Student: The target is large ribosomal subunit protein uL11: MAKKVQAYIKLQVSAGMANPSPPVGPALGQQGVNIMEFCKAFNAKTESVEKGLPIPVVITVIADRSFTFVTKTPPAAVLLKKAAGVKSGSGKPNKEKVGKITSAQVREIAETKAADLTGADVEAMMRSIAGTARSMGLVVED

The starting design is a 67-residue minibinder: SEEERRERERRQYLKMIRKFAREARRTDDKDELRMFISDLEEVRRFAKDEEVRRRMLELMRKMRRQL

Backbone model:
Amino acid sequence: MAKKVQAYIKLQVSAGMANPSPPVGPALGQQGVNIMEFCKAFNAKTESVEKGLPIPVVITVIADRSFTFVTKTPPAAVLLKKAAGVKSGSGKPNKEKVGKITSAQVREIAETKAADLTGADVEAMMRSIAGTARSMGLVVED
Amino acid sequence: SEEERRERERRQYLKMIRKFAREARRTDDKDELRMFISDLEEVRRFAKDEEVRRRMLELMRKMRRQL
């Protein structure tokens, strides 16, 4: 028998640190999903990931109150802010620079993101990530 | 703002409490009730709004009486 999807819940959850605090607890509880079961499963799945790294997750809620979920790599902007040590991007990125990032850091991020994509070209990904960095007001250094 | 964030969280908690209450009324499975109580206990540890915390405790007490 086909299982009916009741809802999709899209969240960002810190790796290894899922707990019932908002937004996790209330979002899952509103759908009748076992909150602690999710927290335990997510923390187990992200055990090998840097603790605290924000992980996008899509939770599929089934009508029988069971669930599945998939995790994705963090958005490039999140990884860039972490690498540069800044809280937010610039409102005027061409005129106000908020931080610096190295080409080696860009490559590391590109390799992380490329692992999620079949046939990914790391060099093309590096160019895309450098572009994102500049649009945020980061200076890309060698 | 901080006030807007607190109000959104309070509304989310209240929706969750209503869902738990509906599910507790629907079920005659005592293991399911114990699971609901356990989830509410864990969620309550992180709730800061006093009215939300009070409503959670009241619901847990009601569920325990159903056991």

Where do they meet?

Tutor: Every structure and binding outcome here comes from computation, not experiment. Binder helix 1 runs past the target's loop residue P22 and helical residues P26, G29 and Q30. Helix 2 covers the target's N19, P20 and S21 loop, along with N34, I35 and M36. Both helices reach R65, on a target strand. Each mutant is compared with the template, the best design so far.

Student: What does E23P/E32G do?

Tutor: It gives a predicted loss. Both binder glutamates form salt bridges with target R65, and the mutant has no reliable pose. The edits remove those charges, but proline and glycine also tend to destabilize helices, so either effect could be responsible.

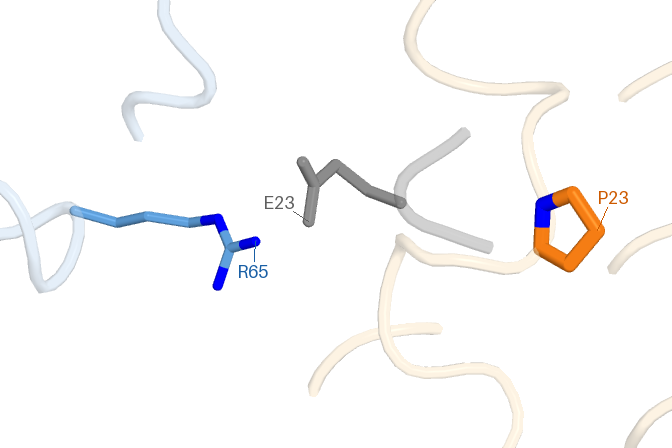
Binder edit E23P with target R65, showing the old side chain in gray, the new in orange and the target in blue. Each close-up shows one of several predicted models, with close polar atoms joined by dashes; a bond that most other predictions lack is treated as absent in the text.

Student: And E23K/D39S/F46A?

Tutor: This mutant is predicted to bind more weakly, and its placement is uncertain. In the template, E23 pairs with target R65, D39 hydrogen-bonds to the backbone of target I35 and M36, and F46 covers target N19, P20 and S21. Reversing a charge and shortening the other side chains could undermine all three patches.

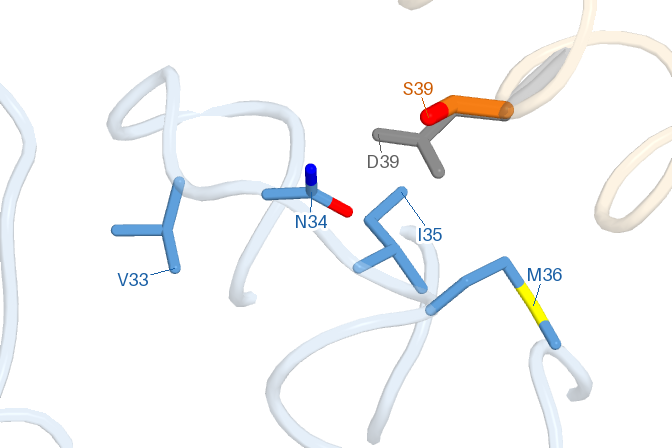
Binder edit D39S with target V33, N34, I35 and M36.

Student: How about D39N/F46Y?

Tutor: The pair is predicted to be harmless, with no gain, so the template stays. Binder N39 hydrogen-bonds to the target backbone at V33 and I35 instead of I35 and M36, while Y46 covers the same loop as phenylalanine. Nearby contacts come and go, apparently with little net effect.

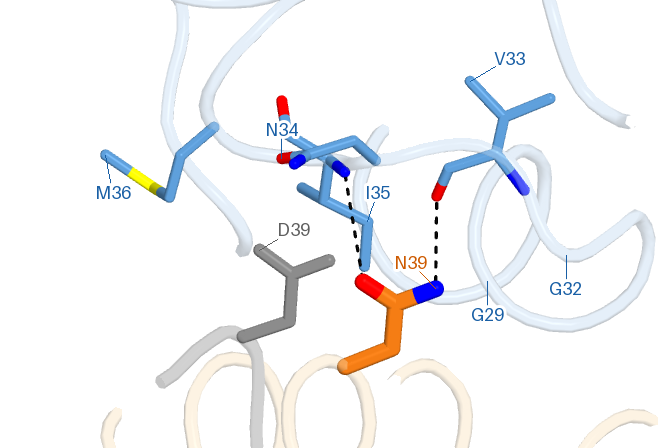
Binder edit D39N with target G29, V33, I35 and M36.

Student: What happens with Q12T/Y13F/E42M?

Tutor: Weaker binding is predicted. The template's Q12 and Y13 rest on target P26, Y13 also meets target P22, and E42 lies against target P20 and M36. Without a dependable pose for the mutant, contacts cannot say which edit hurts.

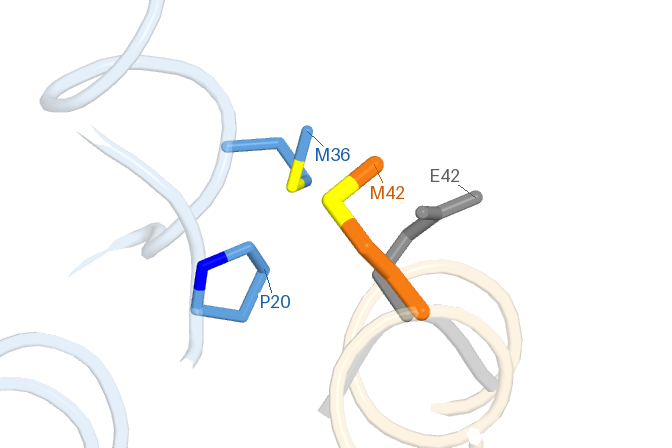
Binder edit E42M with target P20 and M36.

Student: And R26Y/E42V?

Tutor: That is a predicted loss, with no trustworthy pose. Binder R26 sits near the like charge of target R65, so removing it might relieve repulsion. Any such benefit seems outweighed, perhaps by tyrosine's bulk or by valine, a poor helix former, facing target P20 and M36.

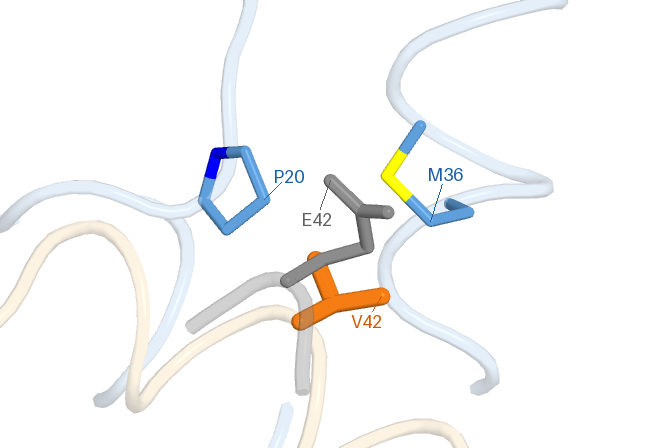
Binder edit E42V with target P20 and M36.

Student: What does D39N do alone?

Tutor: Predicted binding is about unchanged. Binder N39 again hydrogen-bonds to the backbone of target V33 and I35. An amide can donate as well as accept hydrogen bonds, which may let it find an arrangement as good as aspartate's. The starting design remains the template.

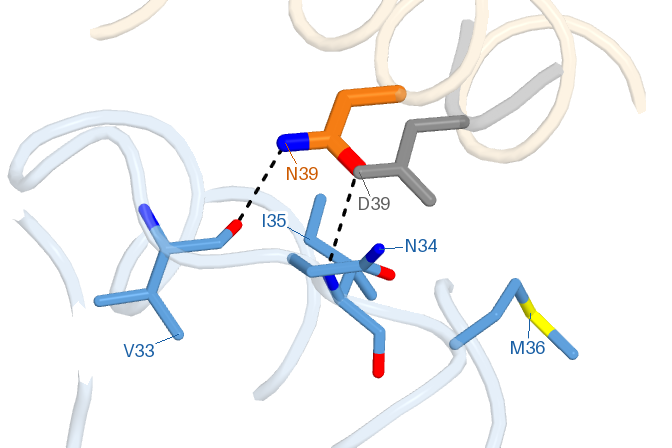
Binder edit D39N with target V33, N34, I35 and M36.

Student: How does Q12Y/E42D fare?

Tutor: It is predicted to be harmful, and the binder has no well-defined position. Tyrosine may crowd the spot where binder Q12 meets target P26 and Q30, while aspartate offers target P20 and M36 less hydrocarbon than glutamate does. Neither edit is isolated.

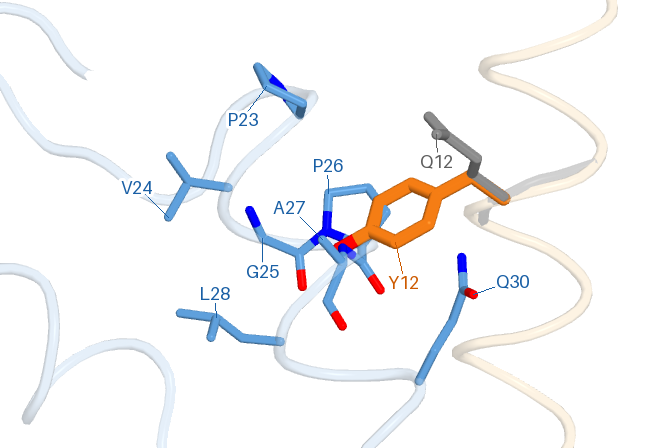
Binder edit Q12Y with target G25, P26, A27 and Q30.

Student: And Q12A?

Tutor: This mutant is predicted to bind more tightly and becomes the template. Binder A12 keeps both the packing on target P26 and the backbone hydrogen bond to target Q30, so contacts alone do not explain the gain. Plausibly a small, helix-favoring residue suits this close approach.

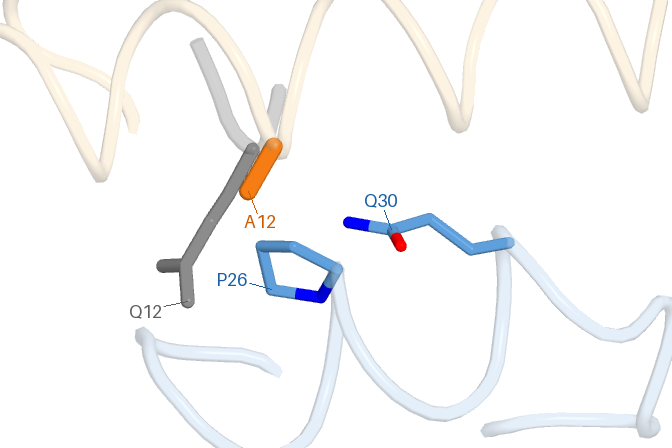
Binder edit Q12A with target P26 and Q30.

Student: What about A12T?

Tutor: That single edit brings a predicted loss. Where binder A12 sits against target P26 and Q30, threonine yields no reliable pose. Since the longer glutamine is accommodated, the trouble may be branching next to the backbone, which can crowd neighbors and strain a helix.

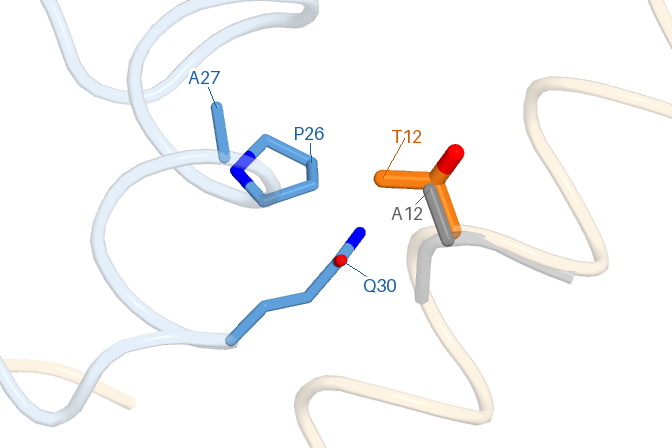
Binder edit A12T with target P26, A27 and Q30.

Student: And A12T/Y13E/E42A?

Tutor: It is predicted to bind more weakly, with an uncertain pose. A12T could account for that alone. Y13E also swaps a ring lying on target P22 and P26 for a charge, and the effect of trimming binder E42 beside target M36 cannot be separated.

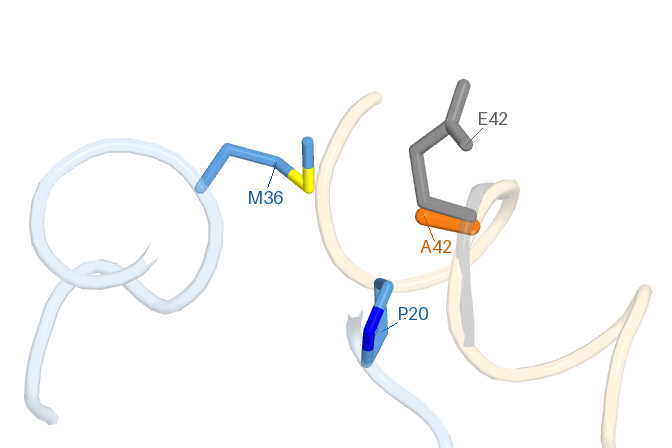
Binder edit E42A with target P20 and M36.

Student: What comes of K19M/R26N/F46L?

Tutor: A large predicted loss, without a convincing pose. In the template, K19 lies on target Q30 and G32, R26 is near target R65, and F46 covers the target's P20 loop. Leucine may be a poor substitute for that flat ring, though any of the edits could contribute.

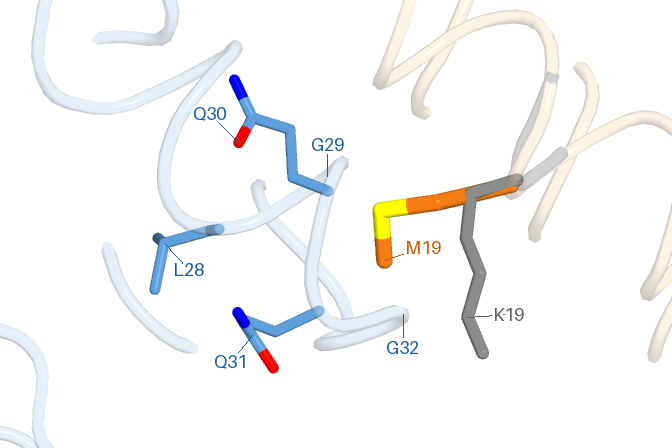
Binder edit K19M with target G29, Q30, Q31 and G32.

Student: How about E23F/E42A?

Tutor: A large predicted gain makes this the template. Binder F23 gives up the salt bridge with target R65 and lies across target Q30, Q31 and G32, where glycine's lack of a side chain may leave room for a ring. Binder A42 touches target P20 as well as M36. Elsewhere, binder F20 shifts from target I35 to G29, and binder R26 is no longer close to target R65. Better packing and less repulsion are plausible reasons, but the credit belongs to the pair.

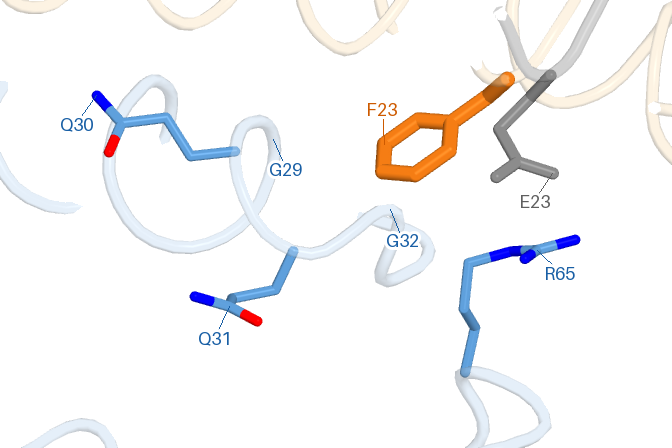
Binder edit E23F with target Q30, Q31, G32 and R65.

Student: And E9H/F20S/D39N?

Tutor: Together they are predicted to be helpful, and all three enter the template. Binder H9 still meets target P22, S20 only grazes target G29, and N39 hydrogen-bonds to the backbone of target V33 and I35. Binder M35 gains target G32 and V33, and binder E32 packs against target R65, although binder M16 leaves target P26. The smaller serine may let helix 2 settle closer, but no edit is isolated here, and D39N alone is neutral in the starting design.

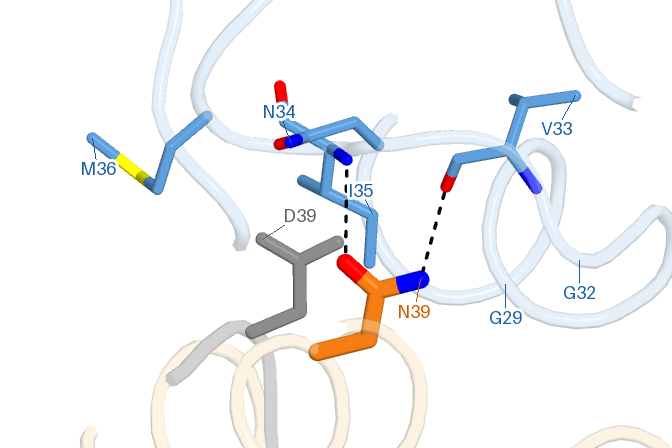
Binder edit D39N with target G32, V33, I35 and M36.

Student: What does K19S do?

Tutor: It is predicted to be neutral, so the template keeps K19. Serine still touches target Q30 and adds a hydrogen bond to its backbone, perhaps making up for the shorter side chain. The positive charge appears dispensable.

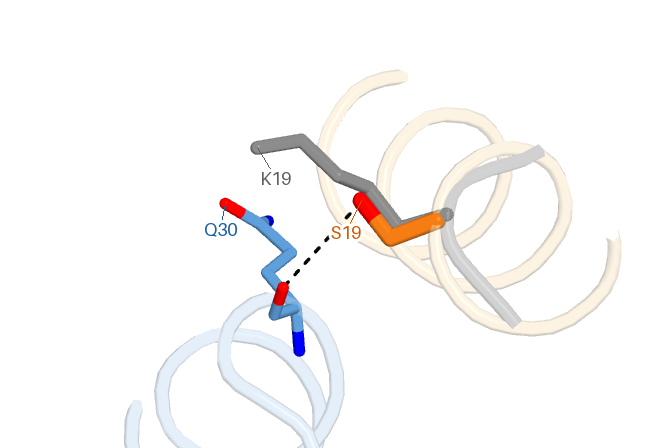
Binder edit K19S with target Q30.

Student: And A12T/K19T/F36Q?

Tutor: The result is a predicted loss. Binder T12 only brushes target P26 and Q30, without alanine's backbone hydrogen bond, while T19 bonds to target Q30 much as serine does. Binder Q36 trades aromatic packing on target G32 and R65 for a hydrogen bond to the G32 backbone. Binder F23 and M35 also lose contacts, suggesting a looser fit. A12T is a suspect, given its effect alone.

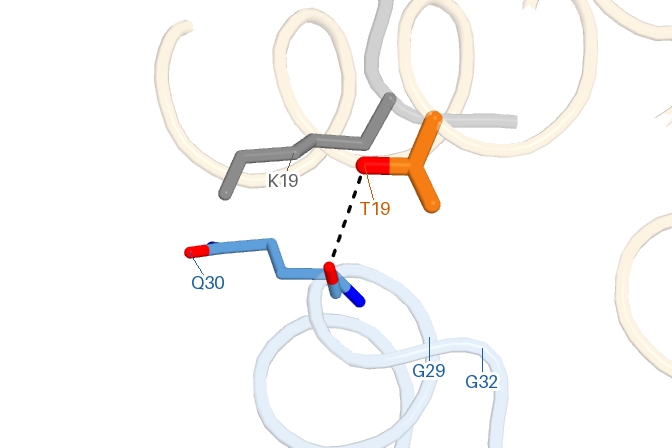
Binder edit K19T with target G29, Q30 and G32.

Student: What happens with A12L/Y13I/F46T?

Tutor: The mutant is predicted to bind far more weakly, and it adopts a different pose. Binder L12 and I13 make no lasting target contact, and T46 meets target Q30 instead of the P20 loop. Losing both rings from the target's prolines while enlarging position 12 probably removes the fit that orients the binder.

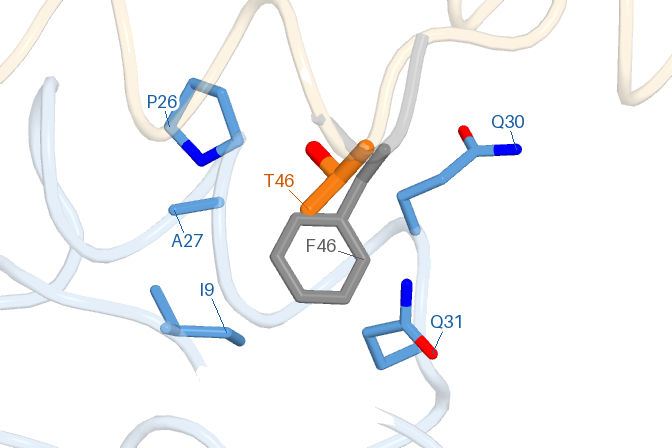
Binder edit F46T with target P26, A27, Q30 and Q31.

Student: How does H9D/E32D fare?

Tutor: Little change is predicted, and the template stays. Binder D9 touches target P22, as histidine and glutamate do, suggesting a tolerant position. Binder D32 loses the packing against target R65 but keeps the salt bridge, which may be what matters there.

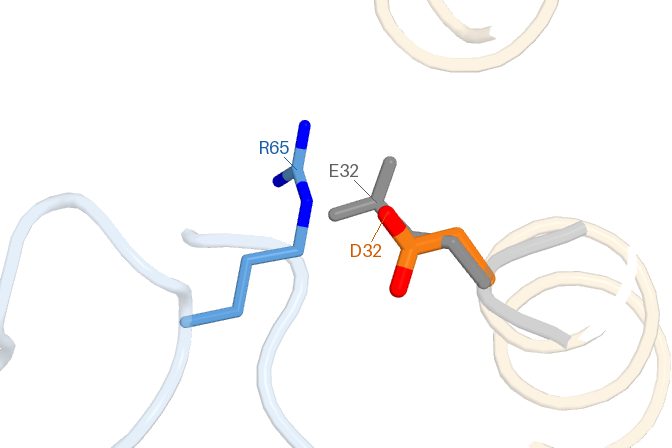
Binder edit E32D with target R65.

Student: And F46Y?

Tutor: It is predicted to be harmless but brings no gain, so F46 stays. Either ring covers target N19, P20 and S21, and the hydroxyl seems to add little.

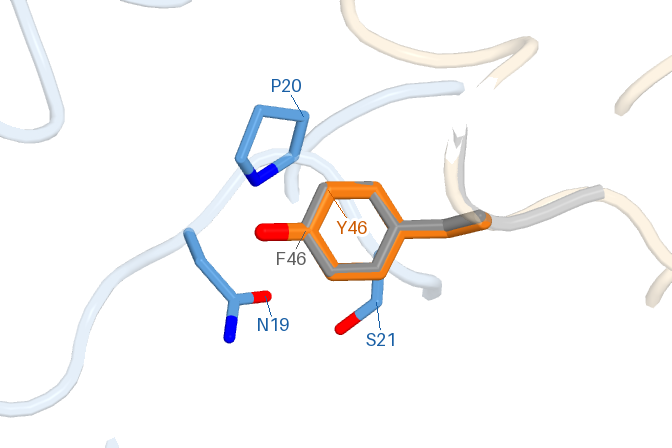
Binder edit F46Y with target N19, P20 and S21.

Student: Which design is best overall?

Tutor: The one carrying E9H/Q12A/F20S/E23F/D39N/E42A, which has a confidently modelled interface and is predicted to bind far more tightly than the start: SEEERRERHRRAYLKMIRKSARFARRTDDKDELRMFISNLEAVRRFAKDEEVRRRMLELMRKMRRQL

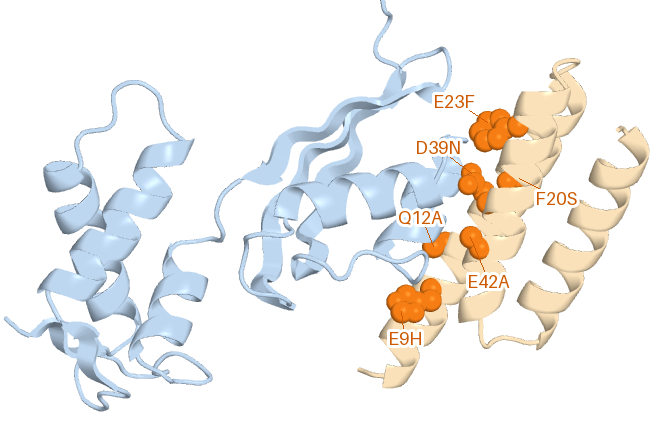
The final complex, with the target in pale blue, the binder in pale orange and side chains that differ from the start as orange spheres.

Student: What does this target want from a binder?

Tutor: The predictions favor small side chains at close approaches and aromatic rings over prolines and glycine. On helix 1, that means A12 against target P26 and Q30, Y13 over target P22 and P26, and F23 across target Q30 to G32. On helix 2, it means M35 and F36 by target G32, A42 against target P20 and M36, and phenylalanine or tyrosine at 46 on the target's P20 loop. Only A12 shows a predicted gain in isolation; F23 and A42 are supported as a pair.

For polar contacts, the predictions favor an acid at binder position 32 for target R65, and asparagine or aspartate at 39 for the target backbone around I35. Binder positions 9 and 19 allow some variety. The predictions argue against threonine at 12 and, less certainly because those edits come in combinations, against bulky residues there, proline or glycine within the helices, and removing the rings at 13, 36 and 46.